# Mutating a nanobody against an HPt domain

A histidine on a helix, the residue that relays a phosphoryl group, gives histidine phosphotransfer (HPt) domains their name. The target here was an HPt domain-containing protein from a Marinilabiliales bacterium, and the binder was a nanobody. All complexes were modelled, so structures and binding outcomes alike are predictions, not measurements.

Target: MDRQTKIVDLTYLKSMSEGNDELIKEMIDIFKKQIPEFLTEMNSFYEQGKFESLGALAHKAKSSVYIMGMSDLAAKLKDFELLAKKGEKQETYPNYIKEFEKSCAAAIDELDQLFS

Starting nanobody: QVQLQESGGGLVQAGGSLRLSCAASGNVLSIANTGWYRQAPGKEREFVAGIFPDATVYADSVKGRFTISRDNAKNTVYLQMNSLKPEDTAVYYCAALDADDETRYWGQGTQVTVSS

Numbering runs sequentially along each chain, without an antibody scheme. Every mutation was in the nanobody, and each design was compared with its parent, the best design up to then.

## 1. Asp54Tyr and Leu97Met

On this prediction, Asp54Tyr in CDR2 with Leu97Met in CDR3 would weaken binding. Asp54 had formed a salt bridge with target Lys60, whereas the uncharged tyrosine lay against target Gln34. Met97 kept leucine's contacts with target Tyr12 and Tyr66, making the lost charge pair a plausible cause.

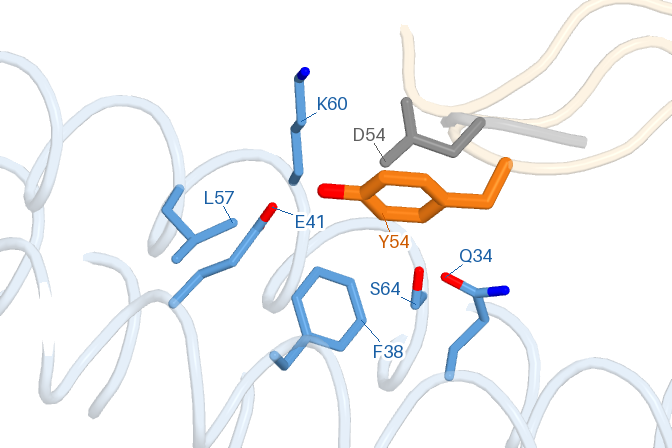
Asp54Tyr near target Gln34 and Lys60, with the old side chain gray, the new one orange and target residues blue. Each close-up shows one of several predicted models, with close polar atoms joined by dashes; some don't hold up in repeat predictions, and the text doesn't count them.

## 2. Arg104Met

Arg104Met in CDR3 appeared inconsequential for predicted binding and was not kept. Arginine had hydrogen-bonded to target Ser15, while methionine rested on target Tyr12. The new nonpolar contact may have offset the loss.

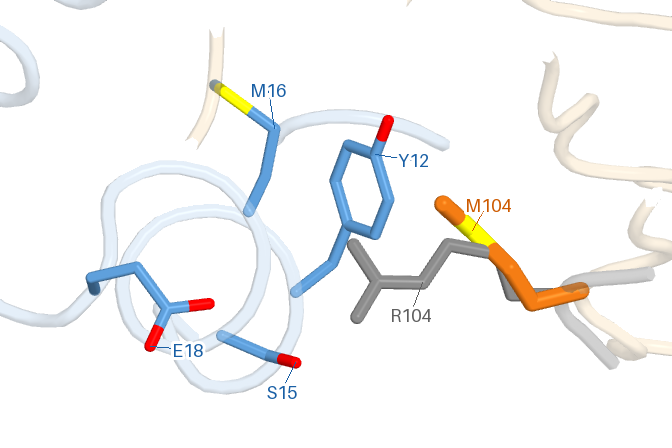
Arg104Met with target Tyr12, Ser15, Met16 and Glu18.

## 3. Leu97Trp, Asp100Asn and Arg104Met

With Leu97Trp, Asp100Asn and Arg104Met, all in CDR3, modelled binding came out weaker than the parent's. Trp97 touched target Tyr12 but lost Tyr66, and neutral Asn100 gave up the salt bridge to target Lys78. Since Arg104Met alone had been tolerated, suspicion fell on the other two.

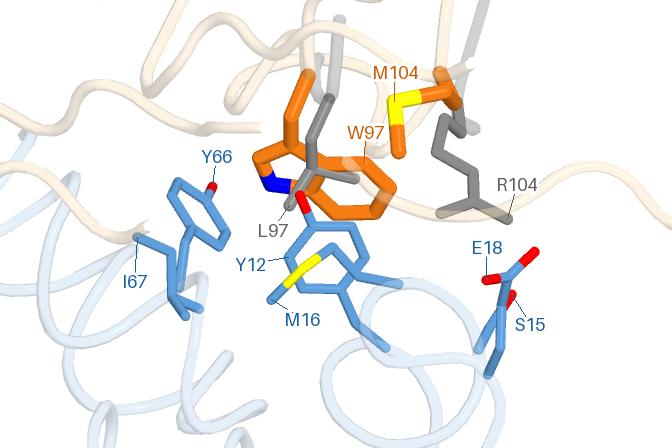
Leu97Trp and Arg104Met with target Tyr12, Ser15 and Tyr66.

## 4. Asp98Pro

For Asp98Pro in CDR3, the computation gave weaker binding. Neither side chain did more than graze the target, yet the nanobody's Ala32 and Asn33 lost their packing against it. Proline restricts the backbone and may have shifted the neighbouring CDR1.

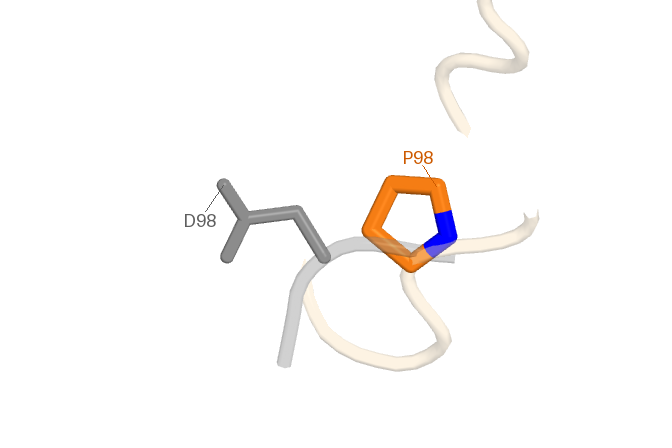
Asp98Pro, with no target residue close enough to draw.

## 5. Phe52Tyr and Ala99Val

Phe52Tyr in CDR2 with Ala99Val in CDR3 was predicted to make little difference. The ring at 52 still sat on target Met16, Met27 and Ile67, a nonpolar patch with little obvious use for a hydroxyl. Val99, like alanine, touched target Tyr66. The parent stayed.

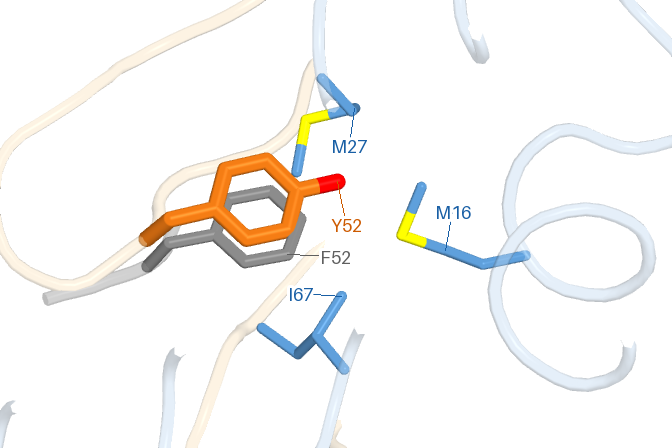
Phe52Tyr with target Met16, Met27 and Ile67.

## 6. Ala32Arg

Ala32Arg in CDR1 appeared highly detrimental to predicted binding. Alanine had fitted against target Ser63, but the mutant could not be placed reliably on the target. A long, charged side chain probably lacked room there.

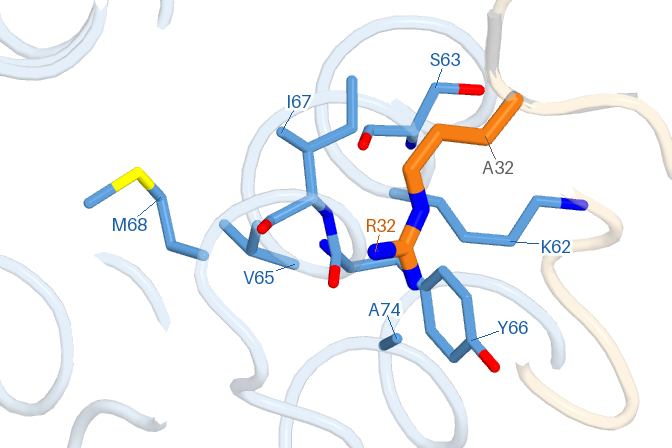
Ala32Arg laid onto the parent's pose, near target Lys62, Ser63, Tyr66 and Ile67.

## 7. Phe52Tyr and Leu97Ile

With Phe52Tyr and Leu97Ile, computed binding came out far weaker than the parent's. No trustworthy arrangement emerged, so contacts could not explain it. Tyr52 had been tolerated in design 5, hinting that isoleucine's branching near the backbone fitted poorly beside target Tyr12 and Tyr66.

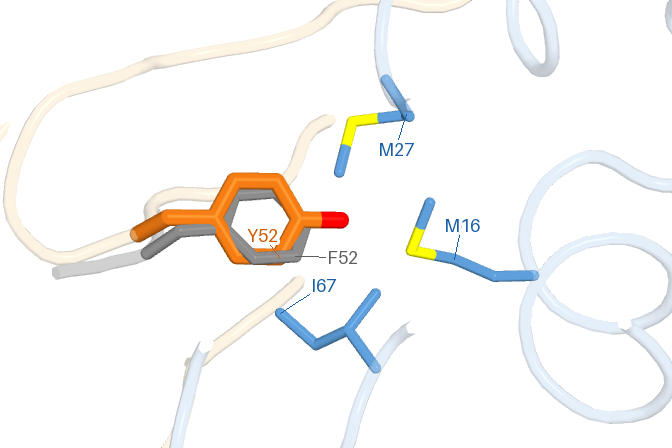
Phe52Tyr with target Met16, Met27 and Ile67.

## 8. Glu102Gly

Computed for Glu102Gly in CDR3: tighter binding to the target. Glutamate had leaned on target Tyr66, which glycine hardly reached, so the contacts did not account for the gain. Shedding an unpaired charge or freeing the backbone may have helped. This design became the parent.

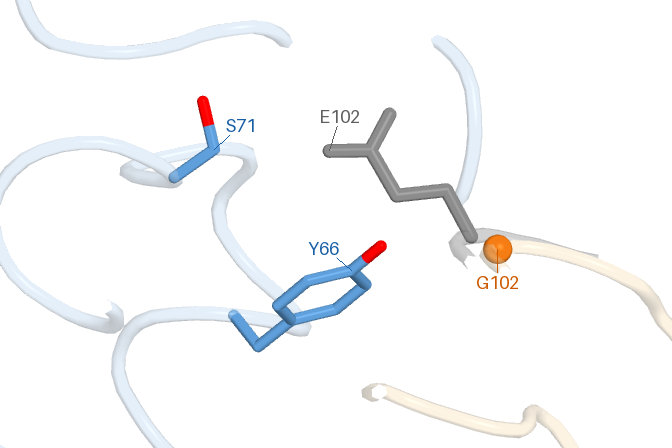
Glu102Gly with target Tyr66 and Ser71.

## 9. Ala55Ile

On this prediction, Ala55Ile in CDR2 would make binding weaker. Both residues touched target Ile30, and the larger one found no new partner. A methyl group may have been all that fitted comfortably against this helix.

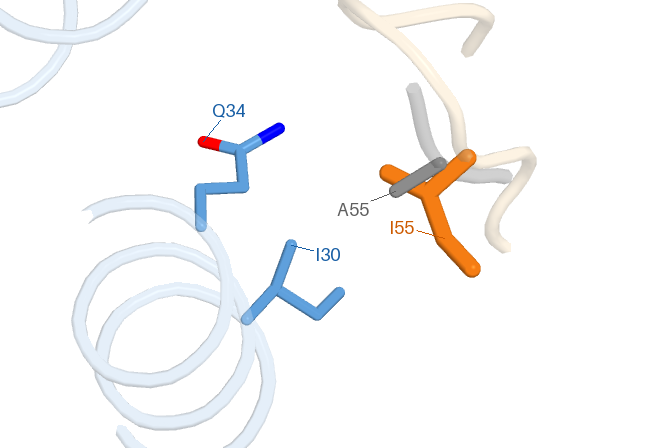
Ala55Ile with target Ile30 and Gln34.

## 10. Leu29Tyr, Ala32Trp and Leu97Val

Leu29Tyr and Ala32Trp in CDR1, together with Leu97Val, appeared detrimental to modelled binding. Tyr29 exchanged a backbone hydrogen bond to target His59 for bonds to Glu81 and Lys85. Trp32 added target Tyr66 to alanine's contacts, but the nanobody's Ala99 lost that same ring, suggesting crowding. Val97 kept leucine's partners.

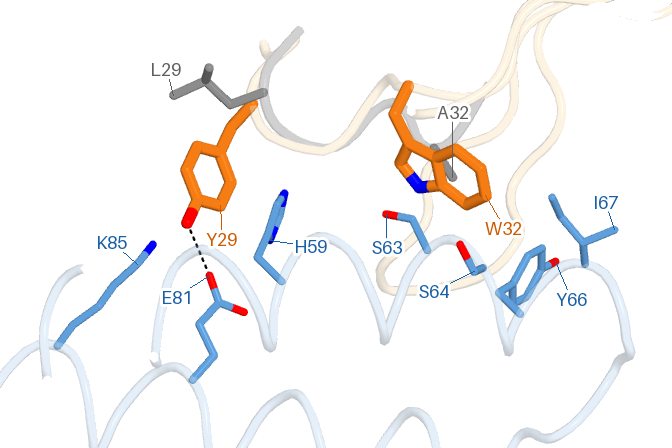
Ala32Trp and Leu29Tyr, with the old binder laid onto the new pose, near target His59, Ser63, Tyr66 and Glu81.

## 11. Leu29Tyr and Ser30Asp

With Leu29Tyr and Ser30Asp in CDR1, predicted binding came out stronger than the parent's. Tyr29 kept the backbone bond to target His59, packed against His59 and Glu81, and hydrogen-bonded to both and to Lys85. A ring with a polar tip suits such a charged surface. Ser30 had lacked a steady partner, whereas aspartate paired with target Lys62. Either mutation could have driven the gain, and both were carried forward.

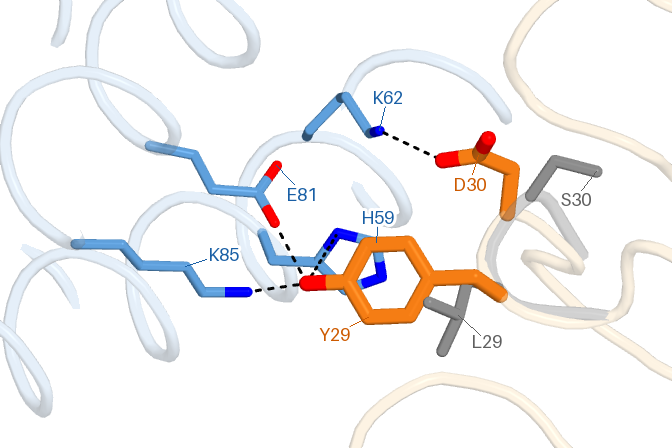
Leu29Tyr and Ser30Asp with target His59, Lys62, Glu81 and Lys85.

## 12. Leu97Phe and Arg104Phe

For Leu97Phe with Arg104Phe, the computed result was much weaker binding. Phe97 spread onto target Met16 and Ile67, and Phe104 traded target Tyr12 and Ser15 for Met16. Meanwhile the nanobody's Asn33 lost its hydrogen bond and packing with target Tyr12. The added rings may have disrupted an already close fit.

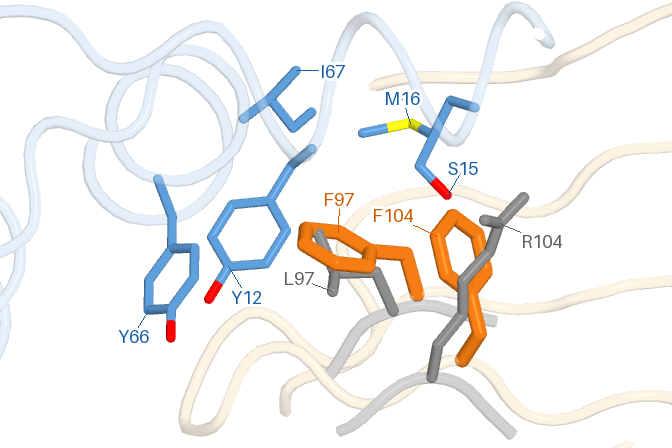
Leu97Phe and Arg104Phe with target Tyr12, Ser15, Met16, Tyr66 and Ile67.

## 13. Phe52Asn and Val57Gln

Phe52Asn with Val57Gln, both in CDR2, was predicted to weaken binding greatly. Asn52 retained target Ile67 but no longer reached Met16 or Met27. Gln57 still met target Leu23 and Met27, now with a polar side chain. Amides probably made poor cover for this hydrophobic patch.

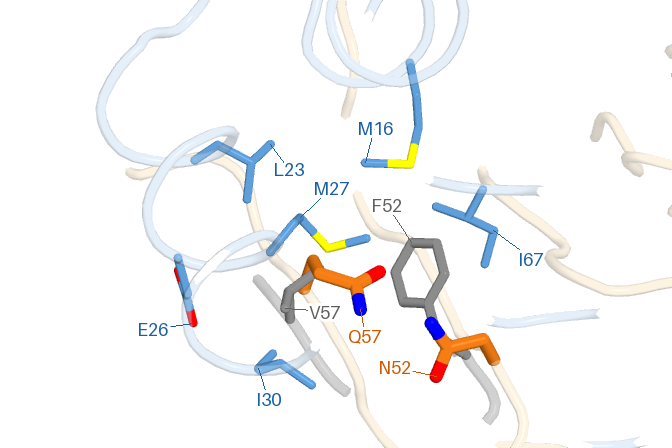
Phe52Asn and Val57Gln with target Met16, Leu23, Met27 and Ile67.

## 14. Tyr29Glu, Leu97Glu and Arg104His

Tyr29Glu, Leu97Glu and Arg104His together appeared severely detrimental to predicted binding. Glu29 only brushed target His59 and lost the bonds to Glu81 and Lys85. Glu97 let go of target Tyr12 and put a charge against Tyr66, while His104 dropped the bond to target Ser15. These losses could not be weighed separately.

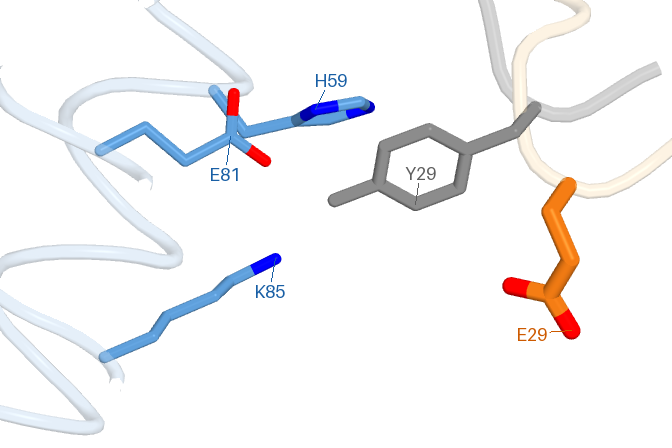
Tyr29Glu with target His59, Glu81 and Lys85.

## 15. Asp54Gln and Ala55Tyr

With Asp54Gln and Ala55Tyr in CDR2, modelled binding came out weaker than the parent's. Gln54 forfeited the salt bridge to target Lys60, and Tyr55 extended from target Ile30 to Gln34. The result echoed designs 1 and 9, consistent with a preference for an acid at 54 and a small residue at 55.

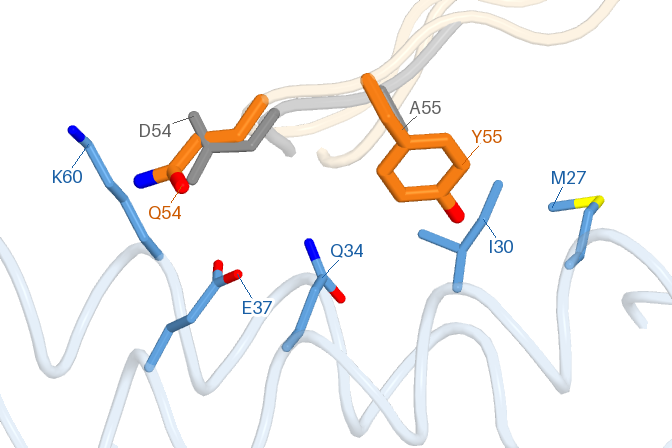
Asp54Gln and Ala55Tyr with target Ile30, Gln34 and Lys60.

## 16. Pro53Val, Val57Leu and Ala99Thr

Computed for Pro53Val and Val57Leu in CDR2 with Ala99Thr in CDR3: tighter binding. Val53 lost proline's backbone bond to target Gln34 but added Ser64 to its contacts with Lys60 and Ser63. Leu57 reached target Glu26 as well as Leu23 and Met27, and Thr99 touched target Ser63 as well as Tyr66. The nanobody's Asn33 also gained a hydrogen bond to the backbone of target Ser63. These modest changes in shape may have filled gaps collectively, and all three entered the parent.

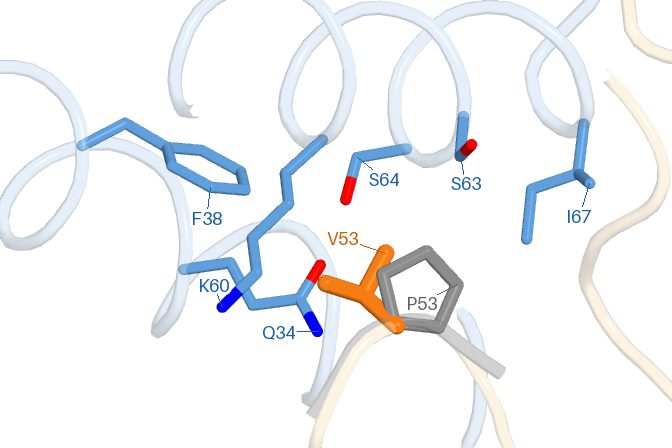
Pro53Val with target Gln34, Lys60, Ser63 and Ser64.

## 17. Val28Thr, Leu97Phe and Gly102Ser

On this prediction, Val28Thr in CDR1 with Leu97Phe and Gly102Ser would weaken binding. Position 28 had no lasting contact either way. Phe97 left target Tyr66 for Met16 and Ile67, while keeping Tyr12. Gly102 had by now formed a backbone hydrogen bond to target Tyr66, which serine exchanged for contact with Tyr12. A looser hold on Tyr66 was a plausible cause.

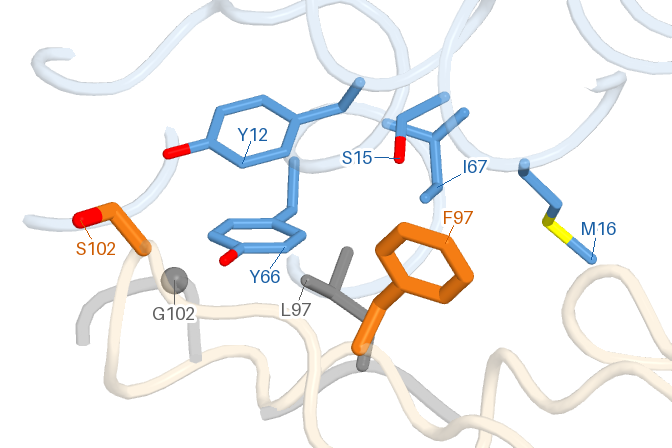
Leu97Phe and Gly102Ser with target Tyr12, Met16, Tyr66 and Ile67.

## 18. Thr99Ser, Asp100Asn and Asp101Asn

Thr99Ser, Asp100Asn and Asp101Asn in CDR3 appeared detrimental to computed binding. Ser99, a methyl group smaller, lost target Ser63. Asn100 reduced the salt bridge with target Lys78 to a hydrogen bond, and position 101 stayed peripheral. Lost packing and lost charge could both have contributed.

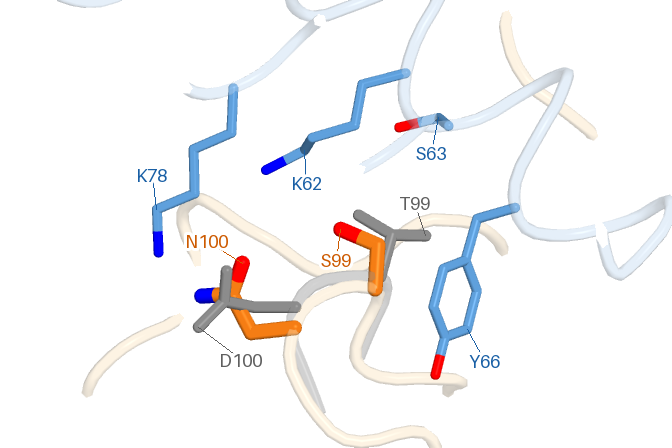
Thr99Ser and Asp100Asn with target Ser63, Tyr66 and Lys78.

## What the predictions favor

Design 16 was the best overall, with a confidently modelled interface and far stronger predicted binding than the starting nanobody. It carried Leu29Tyr, Ser30Asp, Pro53Val, Val57Leu, Ala99Thr and Glu102Gly.

Final nanobody: QVQLQESGGGLVQAGGSLRLSCAASGNVYDIANTGWYRQAPGKEREFVAGIFVDATLYADSVKGRFTISRDNAKNTVYLQMNSLKPEDTAVYYCAALDTDDGTRYWGQGTQVTVSS

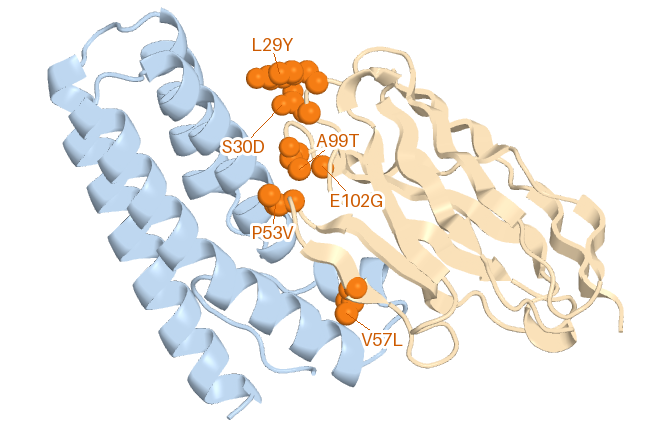
The final complex, with the target pale blue, the nanobody pale orange and side chains differing from the start as orange spheres.

The predictions favored hydrophobic cover for target Met16, Leu23 and Met27, supplied by the nanobody's Phe52 and Leu57. Against target Tyr12 and Tyr66 they favored Leu97: every design replacing it fared worse, although each carried other mutations too. Compact Val53 and Thr99 fitted around target Ser63, and glycine was preferred at 102.

Around this core, the favored design paired its Asp30, Asp54 and Asp100 with target Lys62, Lys60 and Lys78, respectively, and set Tyr29 among target His59, Glu81 and Lys85. Framework residues Tyr37 and Arg45, never mutated, held the target's Met16 backbone and Glu18.

The predictions argued against bulk at nanobody positions 32 and 55, proline at 98, small or polar replacements across 52 and 57, and neutralizing the acids that faced target lysines. Large rings often reached more of the target without improving predicted binding, so a new contact had to be judged alongside what its neighbours lost.